# Nanobody variants against ribosomal protein uL24

## The starting design and how it sat

The starting design was a 120-residue nanobody (VHH) that sat across several strands and neighbouring loops of bacterial uL24, a protein of the large ribosomal subunit. Every structure and binding outcome here was computed, and none was measured.

Target sequence: MKIKKGDEVIVIAGKDKGATGKVKKALPKEQRVIVEGVNLIKKHKKANQAGGQQGEVVTLEAPIHVSNVALLEDGRPTRVGYRFKEDGTKVRISRRTGKEI

Starting design: QLQLVESGGGLVQAGGSMRLSCAASGTGRPIKMGWHRQAPGKQRELVARISQTVPDYDDSVKGRFTISRDNTKNTVYLQMNSLKVEDTAVYYCAAYVLGPRNPYEVETYWGQGTQVTVSS

Structure prediction before any mutation:
Amino acid sequence: MKIKKGDEVIVIAGKDKGATGKVKKALPKEQRVIVEGVNLIKKHKKANQAGGQQGEVVTLEAPIHVSNVALLEDGRPTRVGYRFKEDGTKVRISRRTGKEI
Amino acid sequence: QLQLVESGGGLVQAGGSMRLSCAASGTGRPIKMGWHRQAPGKQRELVARISQTVPDYDDSVKGRFTISRDNTKNTVYLQMNSLKVEDTAVYYCAAYVLGPRNPYEVETYWGQGTQVTVSS
């Protein structure tokens, strides 16, 4: 998957278009990512869960599909390419700059 | 599609302060907003720009200018302190928007400019 945990990304489609954030978690099987501050939802935590907490409402980031985000490089949305090193290792590159990501 | 309205320019004595504002209206949420300036006989140069929260300043204004942004109003502000004669220029607001057909093509919109004159 072209987007990995720790990447800085920008939302390029949908309700959060233009928002940026760091990828908290990648979900490769779903082709989705969780991005800090993006796709915020409210979830009501049940009081009967382990830990003895009272019920509460929390705000957290829901997964979004990778087709709706782009890698952010120098404040710009950037397409991901690939290059092979001499030892056969596949690395991501920025198609905009040619640099390793 | 996006229109930028600048305000706050004018005449000020050296050492003084001035605040510029720029409101964006229309379609699209700017990914960055900022200010450029053009002094007589010189090229337009970056002064400051800001993403949603992170500012970026030209070295010549660091410590003297502060950029801020109100994302709910799509408005960017430039607080200019300790003004010098060298800061005299036309100041242009800029907004950067993801392209409607191709989000990898960032479109830049410009204001019409506001004159800032710093007298000694």

Residues are numbered sequentially along each chain, not by an antibody scheme.

The binder's CDR3 supplied most of the starting interface. Its Leu98 lay against target Ile10, Ile12, Lys17 and Pro77, its Pro103 touched target Ile12, and its Tyr104 covered target Ile12, Ala70, Pro77, Thr78 and Arg79. In CDR1, Ile31 met target Ile10 and Lys32 rested on target Gly75. In CDR2, Gln52 formed a hydrogen bond to the backbone of target Gly18.

Each candidate carried a single binder substitution, made on the running best and compared with it. At the outset, the running best was the starting design.

## CDR3 and the surface around target Ile12 and Pro77

The first candidate changed Val106 to Gln in CDR3, where the valine had only grazed target Arg76 and Pro77. The bottom line on this substitution was poorer predicted binding. The variant could not be placed reliably on the target, so its contacts were unknown. A small nonpolar side chain may have suited the neighbouring proline ring better than a longer, polar one.

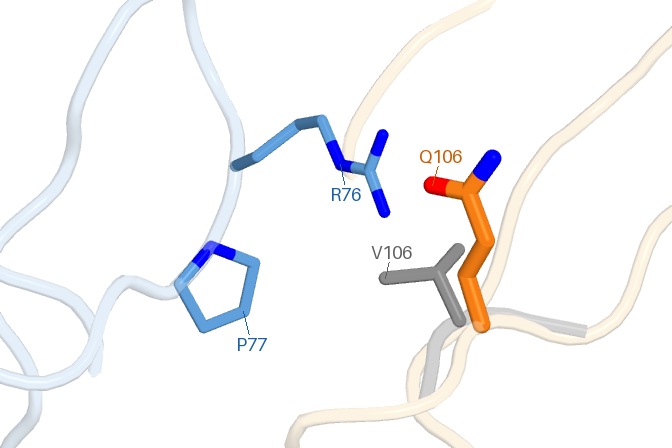
Binder Val106 to Gln, with the old side chain in gray, the new one in orange, and target Arg76 and Pro77 in blue. In every panel, a dashed line is a polar contact in that particular model; the text goes by what most predictions agree on, which may be fewer bonds.

Leu98 to Tyr replaced the CDR3 leucine that lay among target Ile10, Ile12, Lys17 and Pro77. Introduced into the binder, it compromised the predicted affinity. No dependable pose emerged. Tyrosine is longer and more rigid than leucine, and it plausibly did not fit the space among these largely nonpolar neighbours.

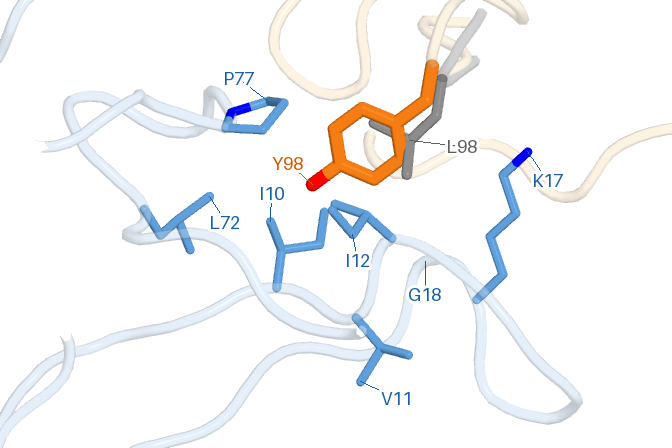
Binder Leu98 to Tyr, laid onto the earlier design's pose, with target residues including Ile10, Ile12, Lys17 and Pro77.

Tyr104 to Leu removed the CDR3 ring that spanned target Ile12, Ala70 and the loop from Pro77 to Arg79. By prediction, this likely made the nanobody a looser binder than the running best. Its position on the target was uncertain. Leucine is hydrophobic too, but probably could not reproduce the broad, flat face of the tyrosine.

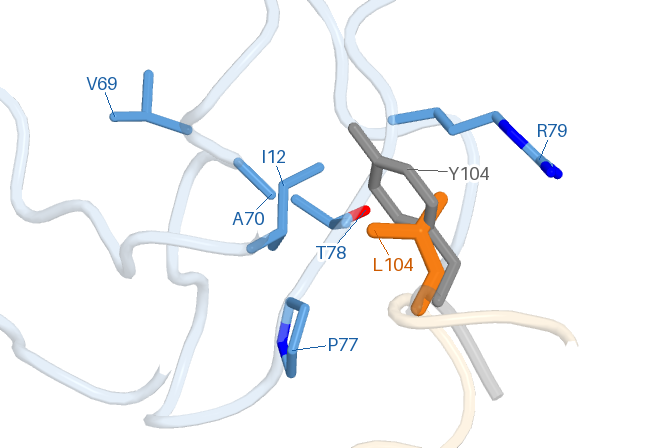
Binder Tyr104 to Leu beside target Ile12, Ala70, Pro77, Thr78 and Arg79.

Asn102 to His altered a CDR3 residue that had only slight contact with target Arg79. The variant was predicted to lose affinity for the target. It gave no trustworthy pose, and the faint original contact did not explain the loss. Asparagine readily adopts turn conformations, so it may have helped to shape the loop.

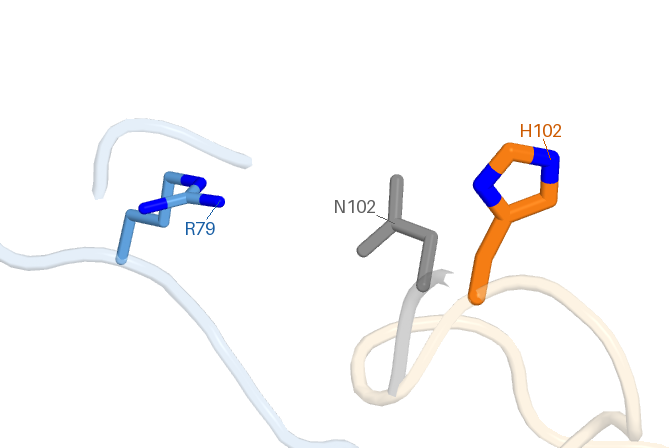
Binder Asn102 to His next to target Arg79.

## CDR1 and CDR2 along target Asp16 to Thr20

Arg29 to Trp changed a CDR1 residue that brushed target Asp16, Lys17 and Ala19. The computed bottom line was poorer binding. The model settled on no clear arrangement of the complex. Possibly the flexible, positive arginine suited this polar edge near Asp16 better than a bulky, neutral ring system did.

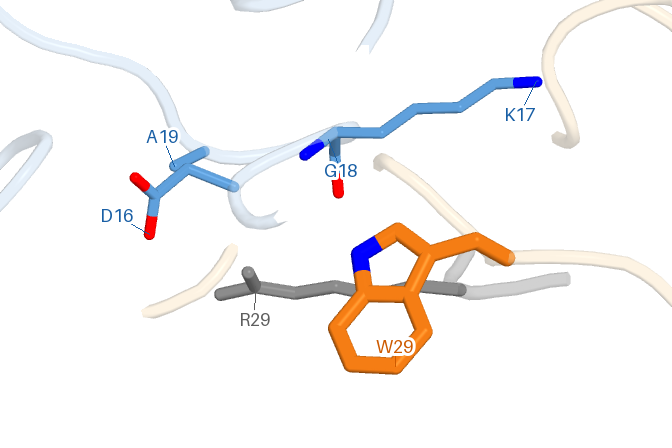
Binder Arg29 to Trp alongside target Asp16, Lys17, Gly18 and Ala19.

Gln52 to Asp put a shorter, negative side chain in place of the CDR2 glutamine that was hydrogen-bonded to the backbone of target Gly18. Once introduced, it left the predicted affinity roughly conserved. The aspartate lost that bond and only skimmed target Thr20, which suggested that the bond had contributed little. The substitution was not carried forward.

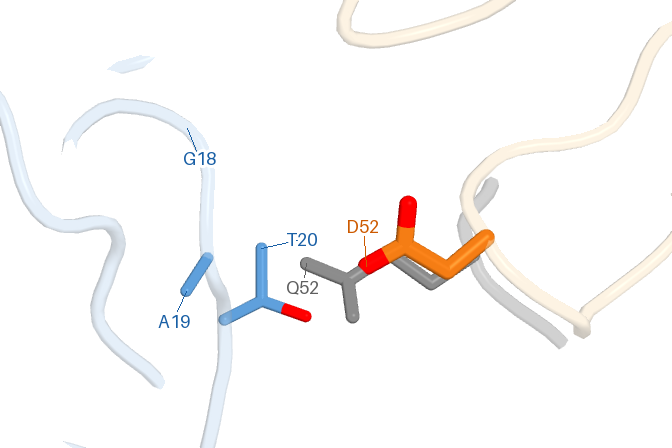
Binder Gln52 to Asp with target Gly18, Ala19 and Thr20.

## CDR3 between target Ile10 and Arg79

Tyr104 to Trp enlarged the aromatic side chain that rested on target Ile12, Ala70, Pro77, Thr78 and Arg79. The variant was computed to lose affinity for the target. No reliable contacts could be assigned to the tryptophan. Taken with the leucine result, this suggested that the site depended on the particular shape of tyrosine, and perhaps its hydroxyl, beyond general hydrophobic or aromatic character.

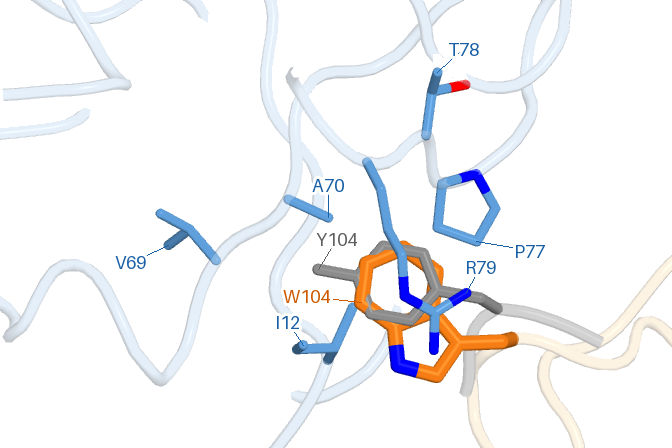
Binder Tyr104 to Trp near target Ile12, Ala70 and Pro77 through Arg79.

Leu98 to Glu placed a carboxylate where the leucine had contacted target Ile10, Ile12, Lys17 and Pro77. The prediction came down to poorer binding. The pose was too uncertain to show any pairing with target Lys17. The cost of stripping water from a charge beside the isoleucines and proline probably outweighed any attraction to the lysine.

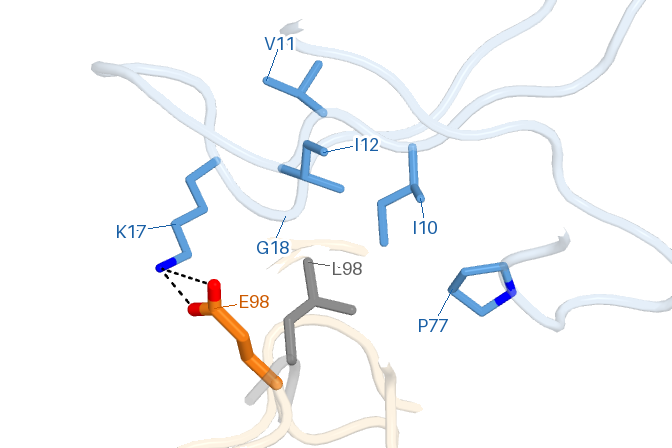
Binder Leu98 to Glu among target Ile10, Ile12, Lys17 and Pro77.

Leu98 to Ile kept the size and nonpolar character of the residue in that same patch, but moved its branch point closer to the backbone. Introduced into the binder, it gave a lower modelled affinity. The complex could not be posed with confidence. Since tyrosine, glutamate and even this isomer all fell short, the fit appeared to depend on the specific shape of leucine.

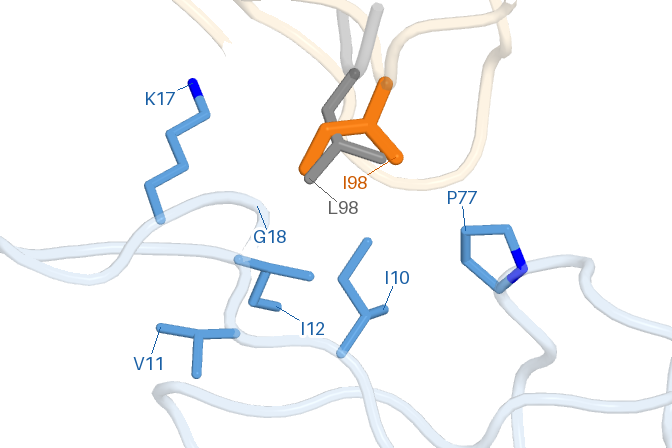
Binder Leu98 to Ile with target Ile10, Val11, Ile12, Lys17, Gly18 and Pro77.

Asn102 to Leu exchanged the amide that lightly touched target Arg79 for a hydrocarbon of similar size. Relative to the running best, this was predicted to make a looser binder. There was no dependable pose to inspect. Similar size was evidently not enough, which was consistent with a role for the asparagine in supporting the CDR3 conformation.

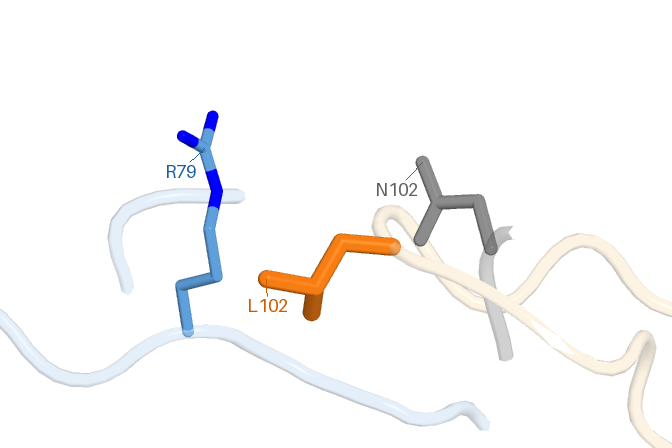
Binder Asn102 to Leu beside target Arg79.

## CDR1 over target Ile10

Ile31 to Tyr, still made on the starting design, replaced a CDR1 residue that had leaned on target Ile10 alone. The variant was predicted to gain affinity for the target. Tyr31 kept the Ile10 contact and also reached target Gly18, while binder Lys32 gained a hydrogen bond to the backbone of target Gly75. The ring probably covered surface that isoleucine could not reach and helped to seat CDR1. This candidate became the running best, and Tyr31 was carried forward.

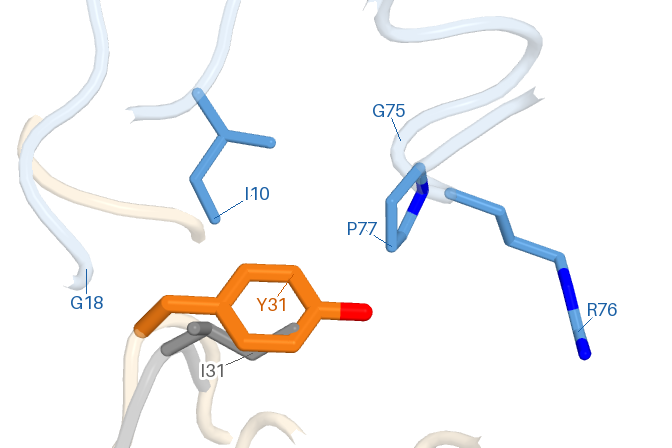
Binder Ile31 to Tyr with target Ile10, Gly18, Gly75, Arg76 and Pro77.

## CDR3 beside target Arg79

Asn102 to Tyr put a large ring at the CDR3 position that had been in marginal contact with target Arg79. The bottom line was far poorer predicted binding than for the running best. The variant had no well-defined placement. Histidine, leucine and tyrosine had now all fared worse here, pointing to a structural role for asparagine that its target contacts did not reveal.

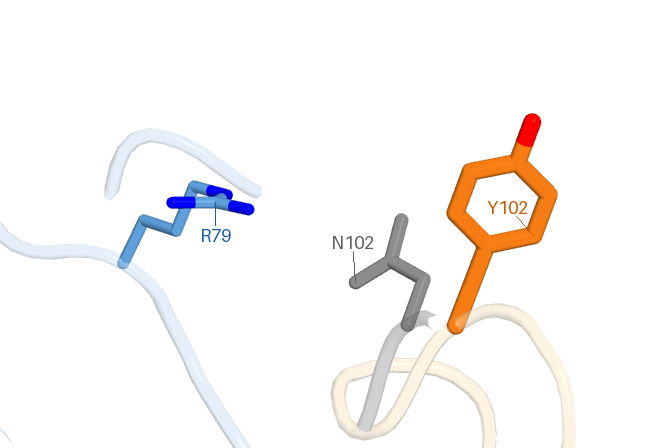
Binder Asn102 to Tyr near target Arg79.

Tyr104 to Asp swapped the ring lying over target Ile12, Ala70 and Pro77 through Arg79 for a short acidic side chain. Introduced into the binder, it severely compromised the predicted affinity. No credible pose was obtained. Although target Arg79 offered an opposite charge, aspartate presumably gave up most of the packing and brought its own charge up against nonpolar residues.

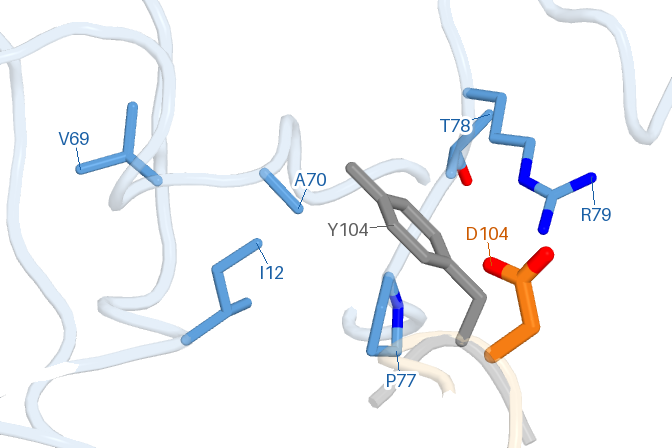
Binder Tyr104 to Asp with target Ile12, Ala70, Pro77, Thr78 and Arg79.

Tyr104 to Glu replaced the same ring, on the same patch, with a longer acid. According to the prediction, this likely made a far looser binder than the running best. Its contacts could not be established either. The extra reach apparently did not compensate for the missing ring, suggesting that packing mattered more here than complementing the charge of target Arg79.

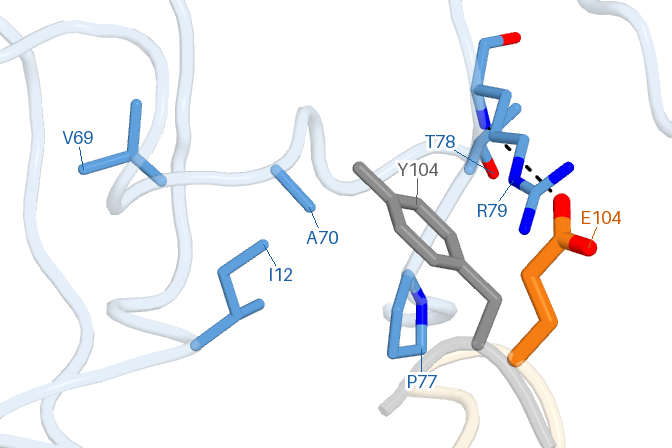
Binder Tyr104 to Glu beside target Ile12, Val69, Ala70 and Pro77 through Arg79.

## CDR2 near target Asp74 and Thr20

Arg49 to His shortened a CDR2 residue that had only glancing contact with target Asp74. The variant was computed to gain affinity for the target. His49 made no consistent contact with uL24, so the contacts did not account for the gain. Removing a long, charged side chain may have let nearby residues settle more easily. The candidate became the running best, carrying both Tyr31 and His49.

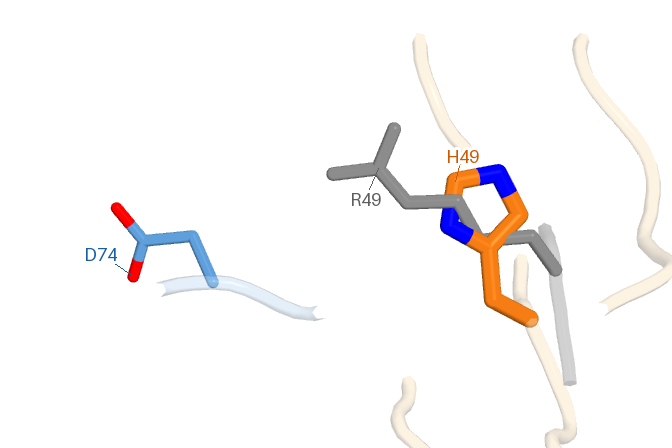
Binder Arg49 to His with target Asp74.

Ser51 to Thr added a methyl group to a CDR2 residue that had scarcely reached target Thr20. The bottom line on this substitution was improved predicted binding. Thr51 hydrogen-bonded to target Glu8 and lay against both Glu8 and Thr20. Elsewhere, binder Tyr31 gained contact with target Thr20, binder Lys32 rested against target Gly75, and the backbone of binder Gln52 formed a hydrogen bond to target Thr20. Threonine keeps the hydroxyl of serine while adding bulk and restricting rotation, which may have held CDR2 more snugly against these strands. Thr51 was kept.

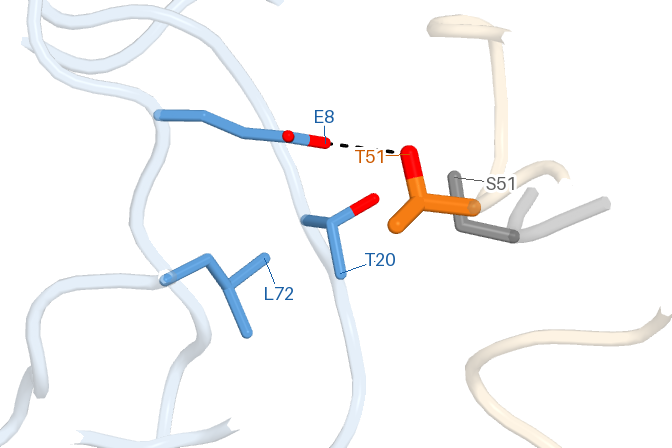
Binder Ser51 to Thr with target Glu8, Thr20 and Leu72.

## The whole interface

The best design overall combined Ile31 to Tyr, Arg49 to His and Ser51 to Thr, with CDR3 unchanged. It was predicted to bind far better than the starting design, although its interface was modelled with only moderate confidence.

Final design: QLQLVESGGGLVQAGGSMRLSCAASGTGRPYKMGWHRQAPGKQRELVAHITQTVPDYDDSVKGRFTISRDNTKNTVYLQMNSLKVEDTAVYYCAAYVLGPRNPYEVETYWGQGTQVTVSS

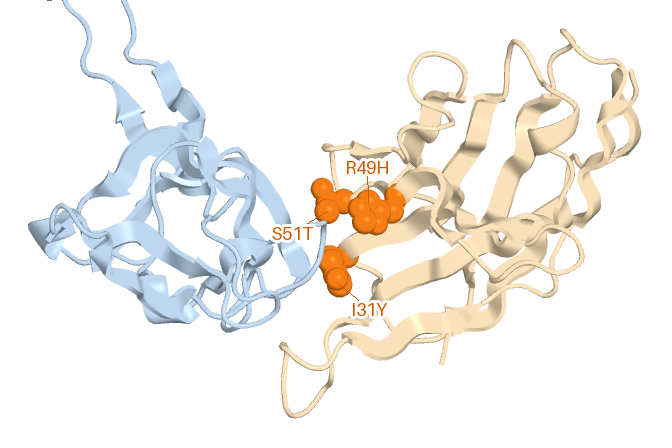
The whole final complex, with the target in pale blue, the binder in pale orange and the side chains that differ from the start as orange spheres.

## What the predictions favored against uL24

The predictions favored closely fitted packing on the nonpolar surface around target Ile10, Ile12 and Pro77. In the binder's CDR3, that meant leucine at 98 and tyrosine at 104, flanked in the final model by Pro103 on target Ile12 and the small, nonpolar Val106 on target Pro77. Asparagine was preferred at 102 despite its minimal contact.

In CDR1, they favored tyrosine at 31, which in the final model lay against target Ile10 and Thr20 and hydrogen-bonded to the backbone of target Gly75. The long, basic binder residues Arg29 and Lys32 bonded to the target backbone at Lys17 and Gly75, respectively. In CDR2, threonine at 51 provided both a hydroxyl for target Glu8 and a compact packing surface, with binder Val54 also touching Glu8. Histidine was preferred to arginine at 49. Binder Gln52 ended up against target Ala19 and Thr20, though aspartate had been tolerated there in the starting design.

The predictions argued against acidic side chains at binder positions 98 and 104, even with target Lys17 and Arg79 close by, and against seemingly conservative swaps such as isoleucine at 98 or tryptophan at 104. They also disfavored tryptophan at 29, glutamine at 106, and histidine, leucine or tyrosine at 102, so light contact with this target did not mean that a position was free to vary.